Side-chain changes in a minibinder against an ABM domain-containing protein

The target is a bacterial ABM domain-containing protein: MVIVYVKHFLNSEGLKYFNDAWFPDAVYKEISRQPGFIAATKSIDEKNGCGHVTVKFQDEETLTAWIKKPEHDVVDLLDPYRTQAYWKAARTSDEKIDQNSTALTWKQIEAKTPPASSCTYGT

The starting binder is: GFMKEQIKEVKEIVKNYPDLSKDAEKVLDEMEKIDNKKEQKKIFDKFYEKYKKTDFSDLVLFLYILLFF

All structures and effects on binding described here come from computational prediction, not from laboratory measurement.

1. Binder Phe2 rests on target Arg82, Gln84 and Ala85, and binder Asp45 forms a salt bridge with target Lys68. Would Phe2Leu + Asp45Tyr bind more weakly than its parent, the starting design, or more strongly? Probably neither; the predictions are roughly equal, and the parent stays. Leu2 loses target Gln84, while Tyr45 lies against target Lys68, where packing may offset the lost charge pairing.

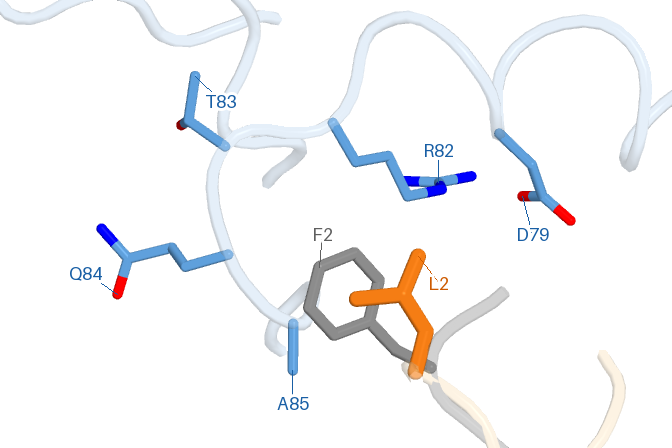
Phe2Leu near target Arg82, Gln84 and Ala85, with the old side chain gray, the new one orange and target residues blue. Each close-up shows one of several predicted models, with close polar atoms joined by dashes; the text counts only contacts that most of the models share.

2. Binder Lys38 and Ser57 have no lasting contact with the target. Would Lys38Gln + Ser57Arg outcompete the parent? Yes, it is predicted to, and it becomes the new parent. The binder shifts, with Gln38 in helix 3 touching target Pro70 and hydrogen-bonding to Asp73, and Arg57 in helix 4 pairing with target Glu60. Either link to an acidic side chain could explain the gain.

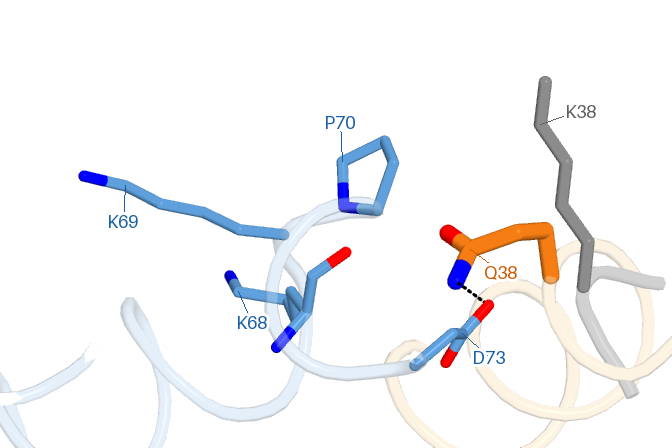
Lys38Gln near target Pro70 and Asp73.

3. Binder Tyr48 hydrogen-bonds to target Glu60 and touches Thr64, while binder Asp58 meets target Leu104. May I ask whether Tyr48Thr + Asp58Glu is bad news for binding? Yes, the prediction is far worse. Thr48 loses both contacts, and Glu58 sits against target Thr102 and near Glu60. Lost reach and repulsion between like charges may both contribute.

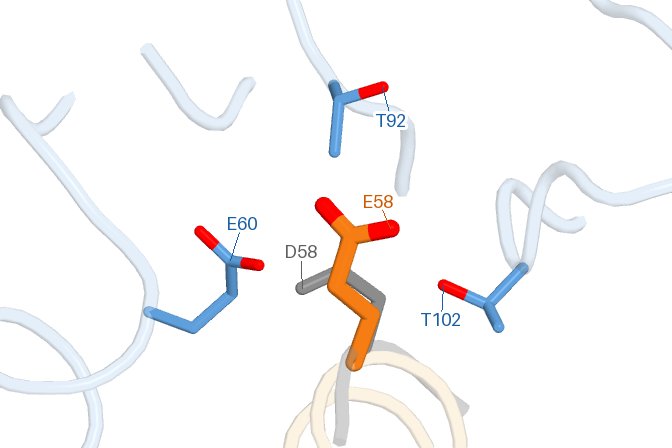
Asp58Glu near target Glu60 and Thr102, with the old binder laid onto the new pose.

4. Binder Gln38 contacts target Pro70 and Asp73; binder Asp58 and Leu61 touch target Leu104 and Glu60 respectively, and binder Leu59 has no partner. Does the design bind better with Gln38Arg + Asp58Glu + Leu59Val + Leu61Phe? No, it is predicted to bind worse. Arg38 pairs with target Asp73, and Phe61 spreads over target Val2, Glu60, Leu63 and Thr64. However, the binder moves and its Tyr48 loses a hydrogen bond, which may outweigh the added packing.

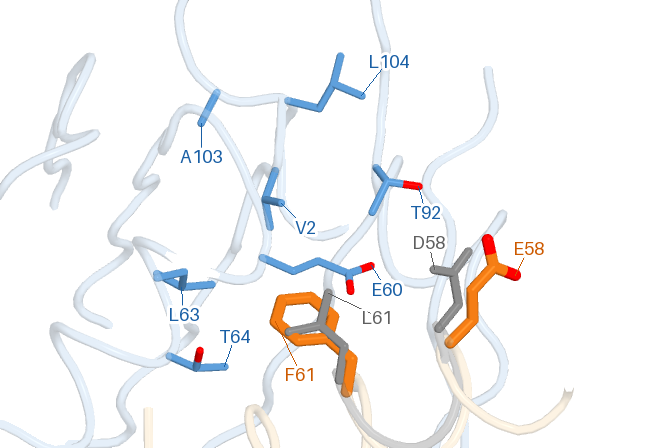
Leu61Phe and Asp58Glu near target Val2, Glu60, Leu63 and Thr92.

5. Binder Phe69 nestles among target Val4, Val6, Val55, Leu63 and Ile67. Binder Tyr48 holds target Glu60 and Thr64, binder Phe62 touches target Ala89, and binder Leu67 lacks a steady partner. Does Tyr48Phe + Phe62Leu + Leu67Ala + Phe69Gly make a better binder? No, a far worse one is predicted. Phe48 disengages, and Gly69 offers only a backbone hydrogen bond to target Lys88. Vacating the hydrophobic cluster is a likely cost, though this step does not isolate it.

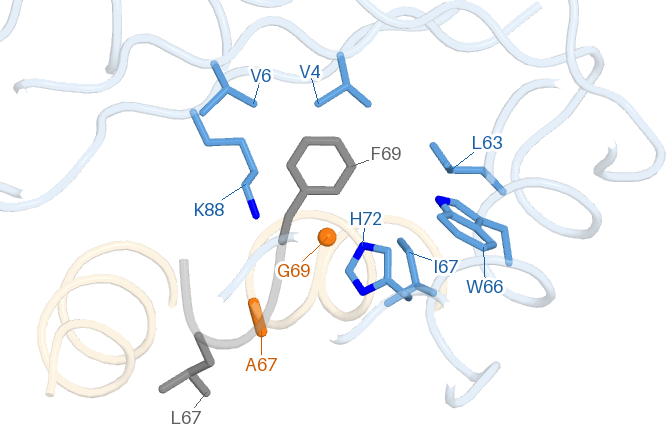
Phe69Gly and Leu67Ala near target Val4, Val6, Ile67 and Lys88.

6. Binder Arg57 pairs with target Glu60, while binder Leu59 makes no lasting contact. Would Arg57Glu + Leu59Lys bind more weakly than the parent, or more strongly? Much more weakly, by prediction. Neither new side chain engages, and a shift brings binder Asp58 near target Glu61. This acidic patch probably favors a positive partner at position 57.

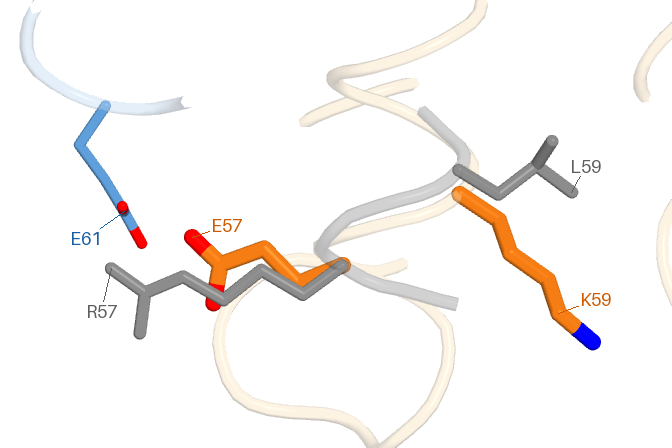
Arg57Glu and Leu59Lys with target Glu61, the old binder laid onto the new pose.

7. Binder Tyr48 and Leu61 both contact target Glu60, and the tyrosine also meets target Thr64. Would Tyr48Gln + Leu61Phe outcompete the parent? No, it is expected to lose badly. Phe61 adds contact with target Val2, but Gln48 only grazes target Thr64. Glutamine can donate hydrogen bonds, yet apparently lacks the reach and flat surface of tyrosine.

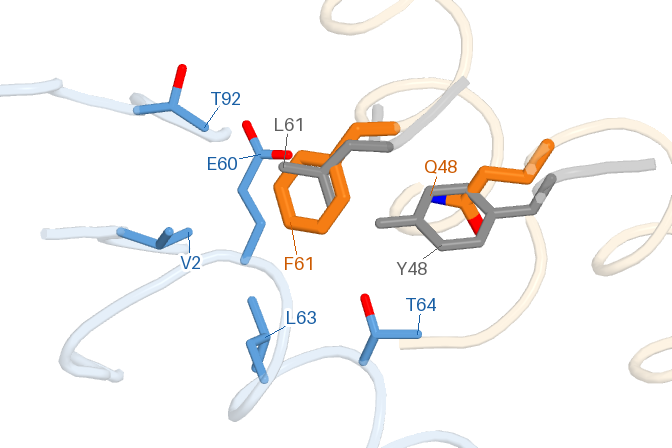
Leu61Phe and Tyr48Gln near target Val2, Glu60 and Thr64.

8. Binder Gln38 touches target Pro70 and Asp73, and binder Leu61 leans on target Glu60. Is Gln38Arg + Leu61Ile bad news for binding? Yes, very bad news in the prediction. Arg38 forms a salt bridge with target Asp73 but leaves Pro70, while Ile61 still meets target Glu60. As in step 4, binder Tyr48 loses its hydrogen bond, suggesting that a new salt bridge cannot make up for a disturbed fit.

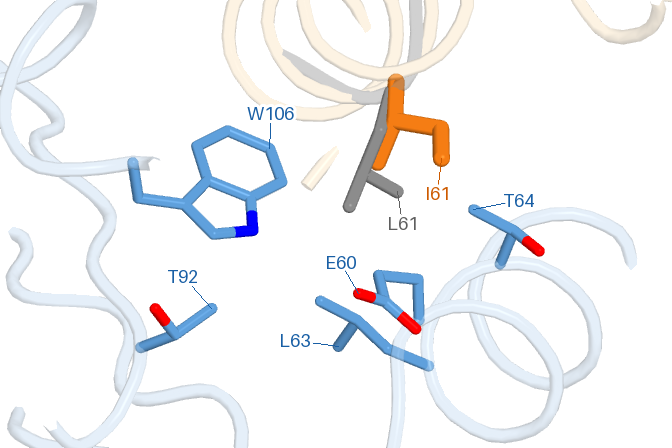
Leu61Ile near target Glu60, Leu63 and Thr64.

9. Binder Lys41 lies along target Ile67 and Lys68, hydrogen-bonds to the former's backbone and pairs with target Asp73; binder Leu67 has no steady partner. Does the design bind better with Lys41Tyr + Leu67Met? No, modelled binding is far worse. Met67 brushes target Lys88, and Tyr41 keeps the packing and backbone bond but not the salt bridge. Binder Gln38 also lets go, so losing hold of target Asp73 is a plausible cause.

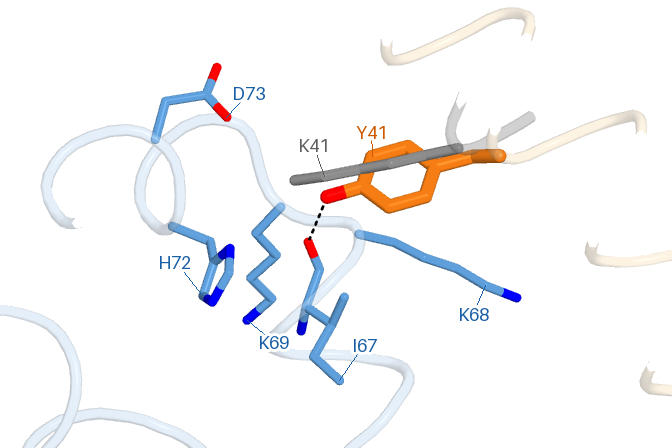
Lys41Tyr near target Ile67, Lys68 and Asp73.

10. Binder Ile13, in helix 1, makes no lasting contact, whereas binder Lys41 holds target Ile67, Lys68 and Asp73. Does Ile13Tyr + Lys41Gln make a better binder? No, a worse one is predicted. Tyr13 skims target Ser117, Ser118 and Cys119, and Gln41 loses both the salt bridge and the backbone bond. Again, position 41 seems to need a positive charge.

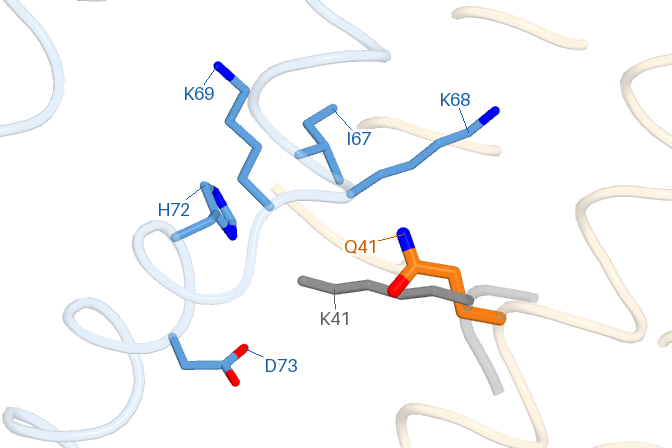
Lys41Gln near target Ile67, Lys68 and Asp73.

11. Binder Phe2 rests on target Arg82, Gln84 and Ala85, and binder Tyr64 on target Thr64 and Ile67; binder Ser21 and Glu49 have no steady partners. Would Phe2Tyr + Ser21Lys + Glu49Thr + Tyr64Met bind more weakly than the parent, or more strongly? More strongly, by prediction, so all four changes pass into the new parent. Tyr2 and Met64 keep the same neighbors, while binder Lys41 trades packing against target Ile67 for a hydrogen bond to the target's Lys69 backbone. The contacts do not reveal which change helps.

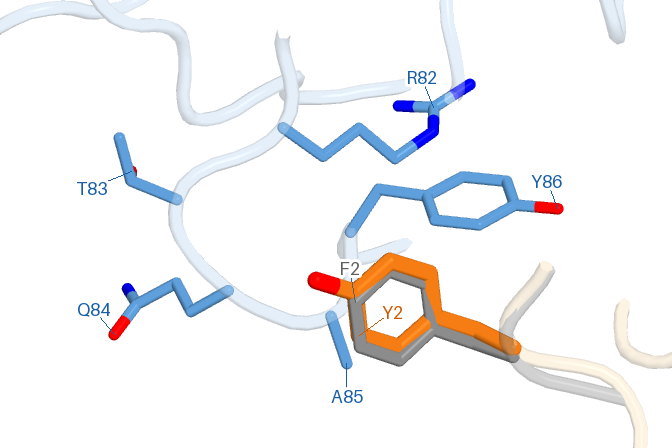
Phe2Tyr near target Arg82, Gln84 and Ala85.

12. Binder Lys37 pairs with target Asp76, and binder Leu66 makes a backbone hydrogen bond to target Lys88. Binder Glu5 and Leu67 graze target Ala85 and Lys88 respectively. Would Glu5Asp + Lys37Phe + Leu66Ile + Leu67Tyr outcompete the parent? No, it is predicted to lose heavily. No reliable bound arrangement emerges, so blaming the removed positive charge is only a guess.

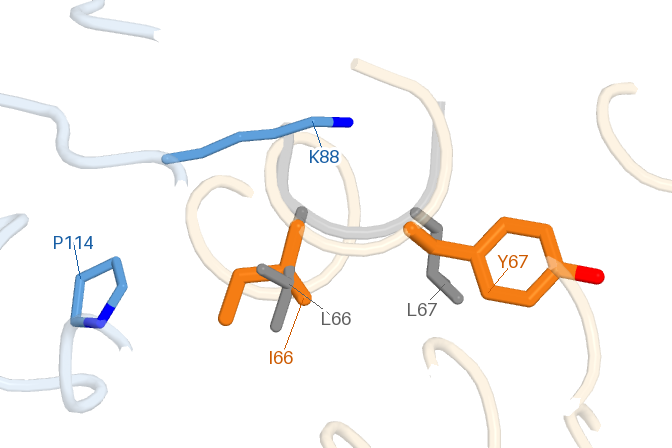
Leu66Ile and Leu67Tyr laid onto the parent's pose, near target Lys88 and Pro114.

13. Binder Lys37 and Asp45 pair with target Asp76 and Lys68, binder Phe68 contacts target Ile67 and His72, and binder Gln6 brushes target Tyr86. Might Gln6Phe + Lys37His + Asp45Gln + Phe68Gln be bad news for binding? Yes, the prediction is far poorer, and the binder cannot be placed with confidence. Since step 1 tolerates losing the Asp45 salt bridge, the other changes seem likelier causes.

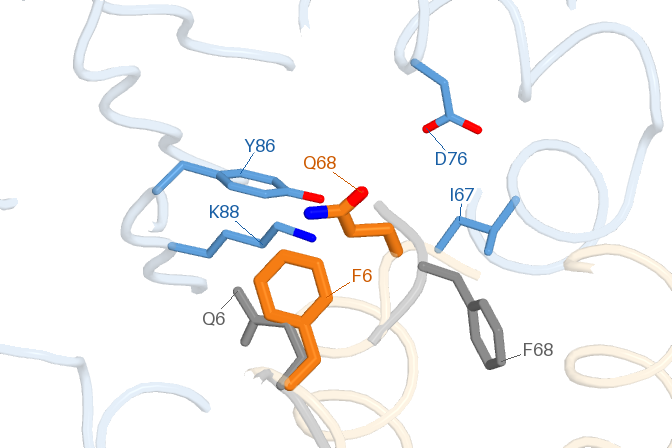
Phe68Gln and Gln6Phe laid onto the parent's pose, near target Ile67, Asp76 and Tyr86.

14. Binder Gln38 holds target Pro70 and Asp73. Binder Phe62 and Leu67 lightly touch the target strand bearing Lys88, and binder Asp58 now has no steady partner. Does the design bind better with Gln38Met + Asp58Tyr + Phe62Leu + Leu67Asp? No, computed binding is far worse. Methionine cannot replace glutamine's hydrogen bond, but the complex is too uncertain to establish a cause.

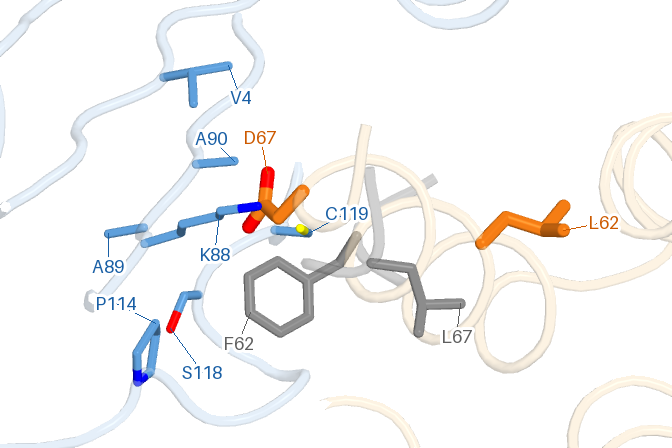
Phe62Leu and Leu67Asp laid onto the parent's pose, near target Lys88, Ala89 and Ala90.

15. Binder Tyr17, in a loop, has no lasting target contact, and binder Leu67 only brushes target Lys88. Does Tyr17Leu + Leu67Met make a better binder? No, a worse one is expected. Neither new residue engages, and binder Met64 slips off target Thr64. The contacts explain little; an effect on the binder's own fold is possible.

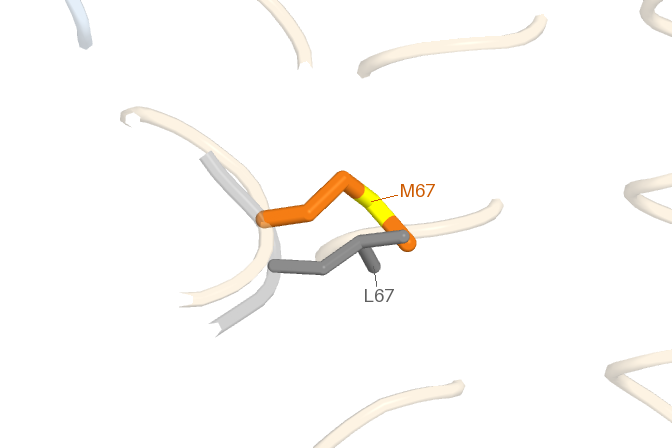
Leu67Met, with no target residue close enough to draw.

16. Binder Lys37 and Arg57 pair with target Asp76 and Glu60, binder Phe62 skims target Lys88 to Ala90, and binder Glu9 lacks a partner. Would Glu9Asp + Lys37Tyr + Arg57Ile + Phe62Val bind more weakly than the parent, or more strongly? Far more weakly, the prediction suggests. It yields no trustworthy placement, perhaps because two positive partners for the target's acids vanish together.

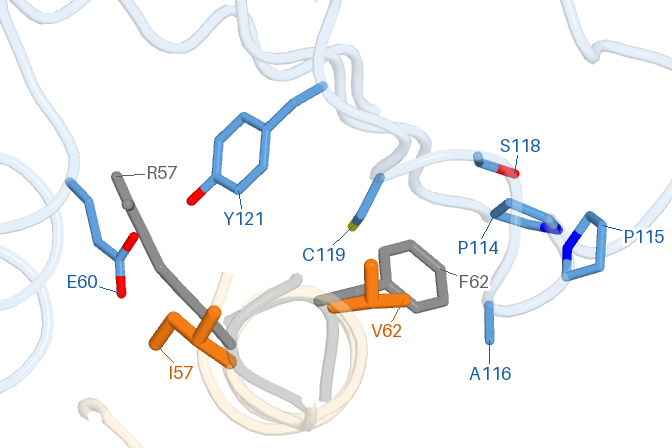
Phe62Val and Arg57Ile laid onto the parent's pose, near target Glu60, Pro114 and Cys119.

17. Binder Lys37 forms a salt bridge with target Asp76, and binder Phe62 lies loosely beside target Lys88 to Ala90. Would Lys37Asn + Phe62Thr outcompete the parent? No, it is predicted to fall far behind. Asn37 hydrogen-bonds to target Asp73 instead, and Thr62 loses contact. Either the charge or the ring could matter, as every variant replacing either fares much worse.

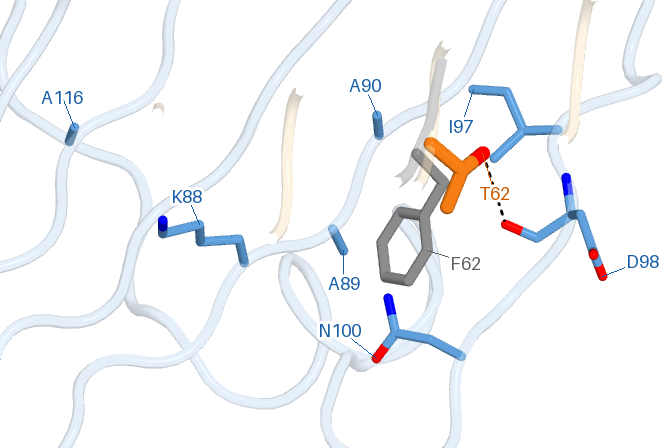
Phe62Thr near target Lys88, Ala89 and Ala90.

18. Binder Ile65 sits against target Val4 and Leu63, with a backbone bond to Lys88. Binder Gly1 bonds through its backbone to target Asp79, binder Gln6 grazes target Tyr86, and binder Glu9 has no partner. May I ask whether Gly1Asp + Gln6Tyr + Glu9Asn + Ile65Arg is bad news for binding? Yes, predicted binding drops sharply. Tyr6 gains contacts, but Asp1 loses the backbone bond. Arg65 leaves the hydrophobic patch for target Glu60, and binder Arg57 switches to target Glu61. A charge probably suits the site of Ile65 poorly.

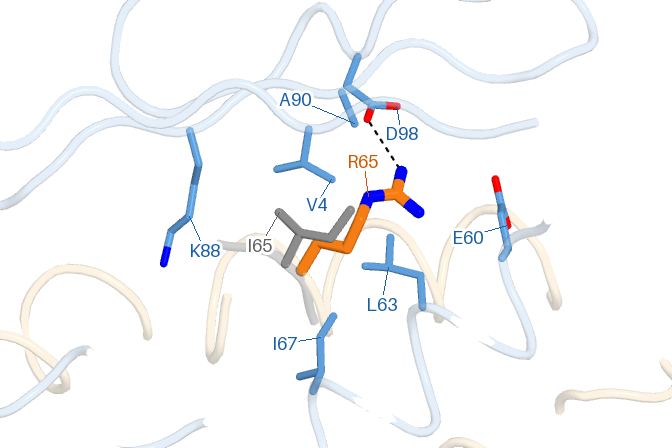
Ile65Arg near target Val4, Glu60, Leu63 and Ala90.

The best design comes from step 11 and carries Phe2Tyr + Ser21Lys + Lys38Gln + Glu49Thr + Ser57Arg + Tyr64Met. It is predicted to bind far better than the start, with a confidently modelled interface.

Its sequence is: GYMKEQIKEVKEIVKNYPDLKKDAEKVLDEMEKIDNKQEQKKIFDKFYTKYKKTDFRDLVLFLMILLFF

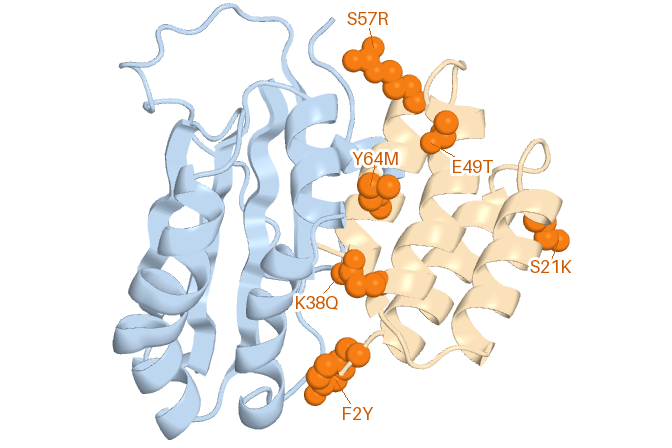
The final complex, with the target pale blue, the binder pale orange and side chains that differ from the start as orange spheres.

The predictions favor a hydrophobic binder tip: Ile65 and Phe69 against the target cluster around Val4 and Leu63, with binder Met64 and Phe68 covering target Ile67. Backbone hydrogen bonds fasten this end to target Lys88 and His72. At the other end, binder Tyr2 rests on the target's Arg82 to Ala85 loop, where leucine also appears tolerable.

For the target's acids, the predictions favor positive charges and hydrogen-bond donors: binder Lys37 for Asp76, binder Gln38 and Lys41 for Asp73, and binder Tyr48 and Arg57 for Glu60. They argue against removing those charges, replacing Tyr48, bringing acids near target Glu60 and Glu61, or putting a charge or glycine into the hydrophobic cluster. Binder Leu61, Phe62 and Leu67 also seem best kept despite their modest contacts. Because every step combines changes, each preference for a single position remains an inference.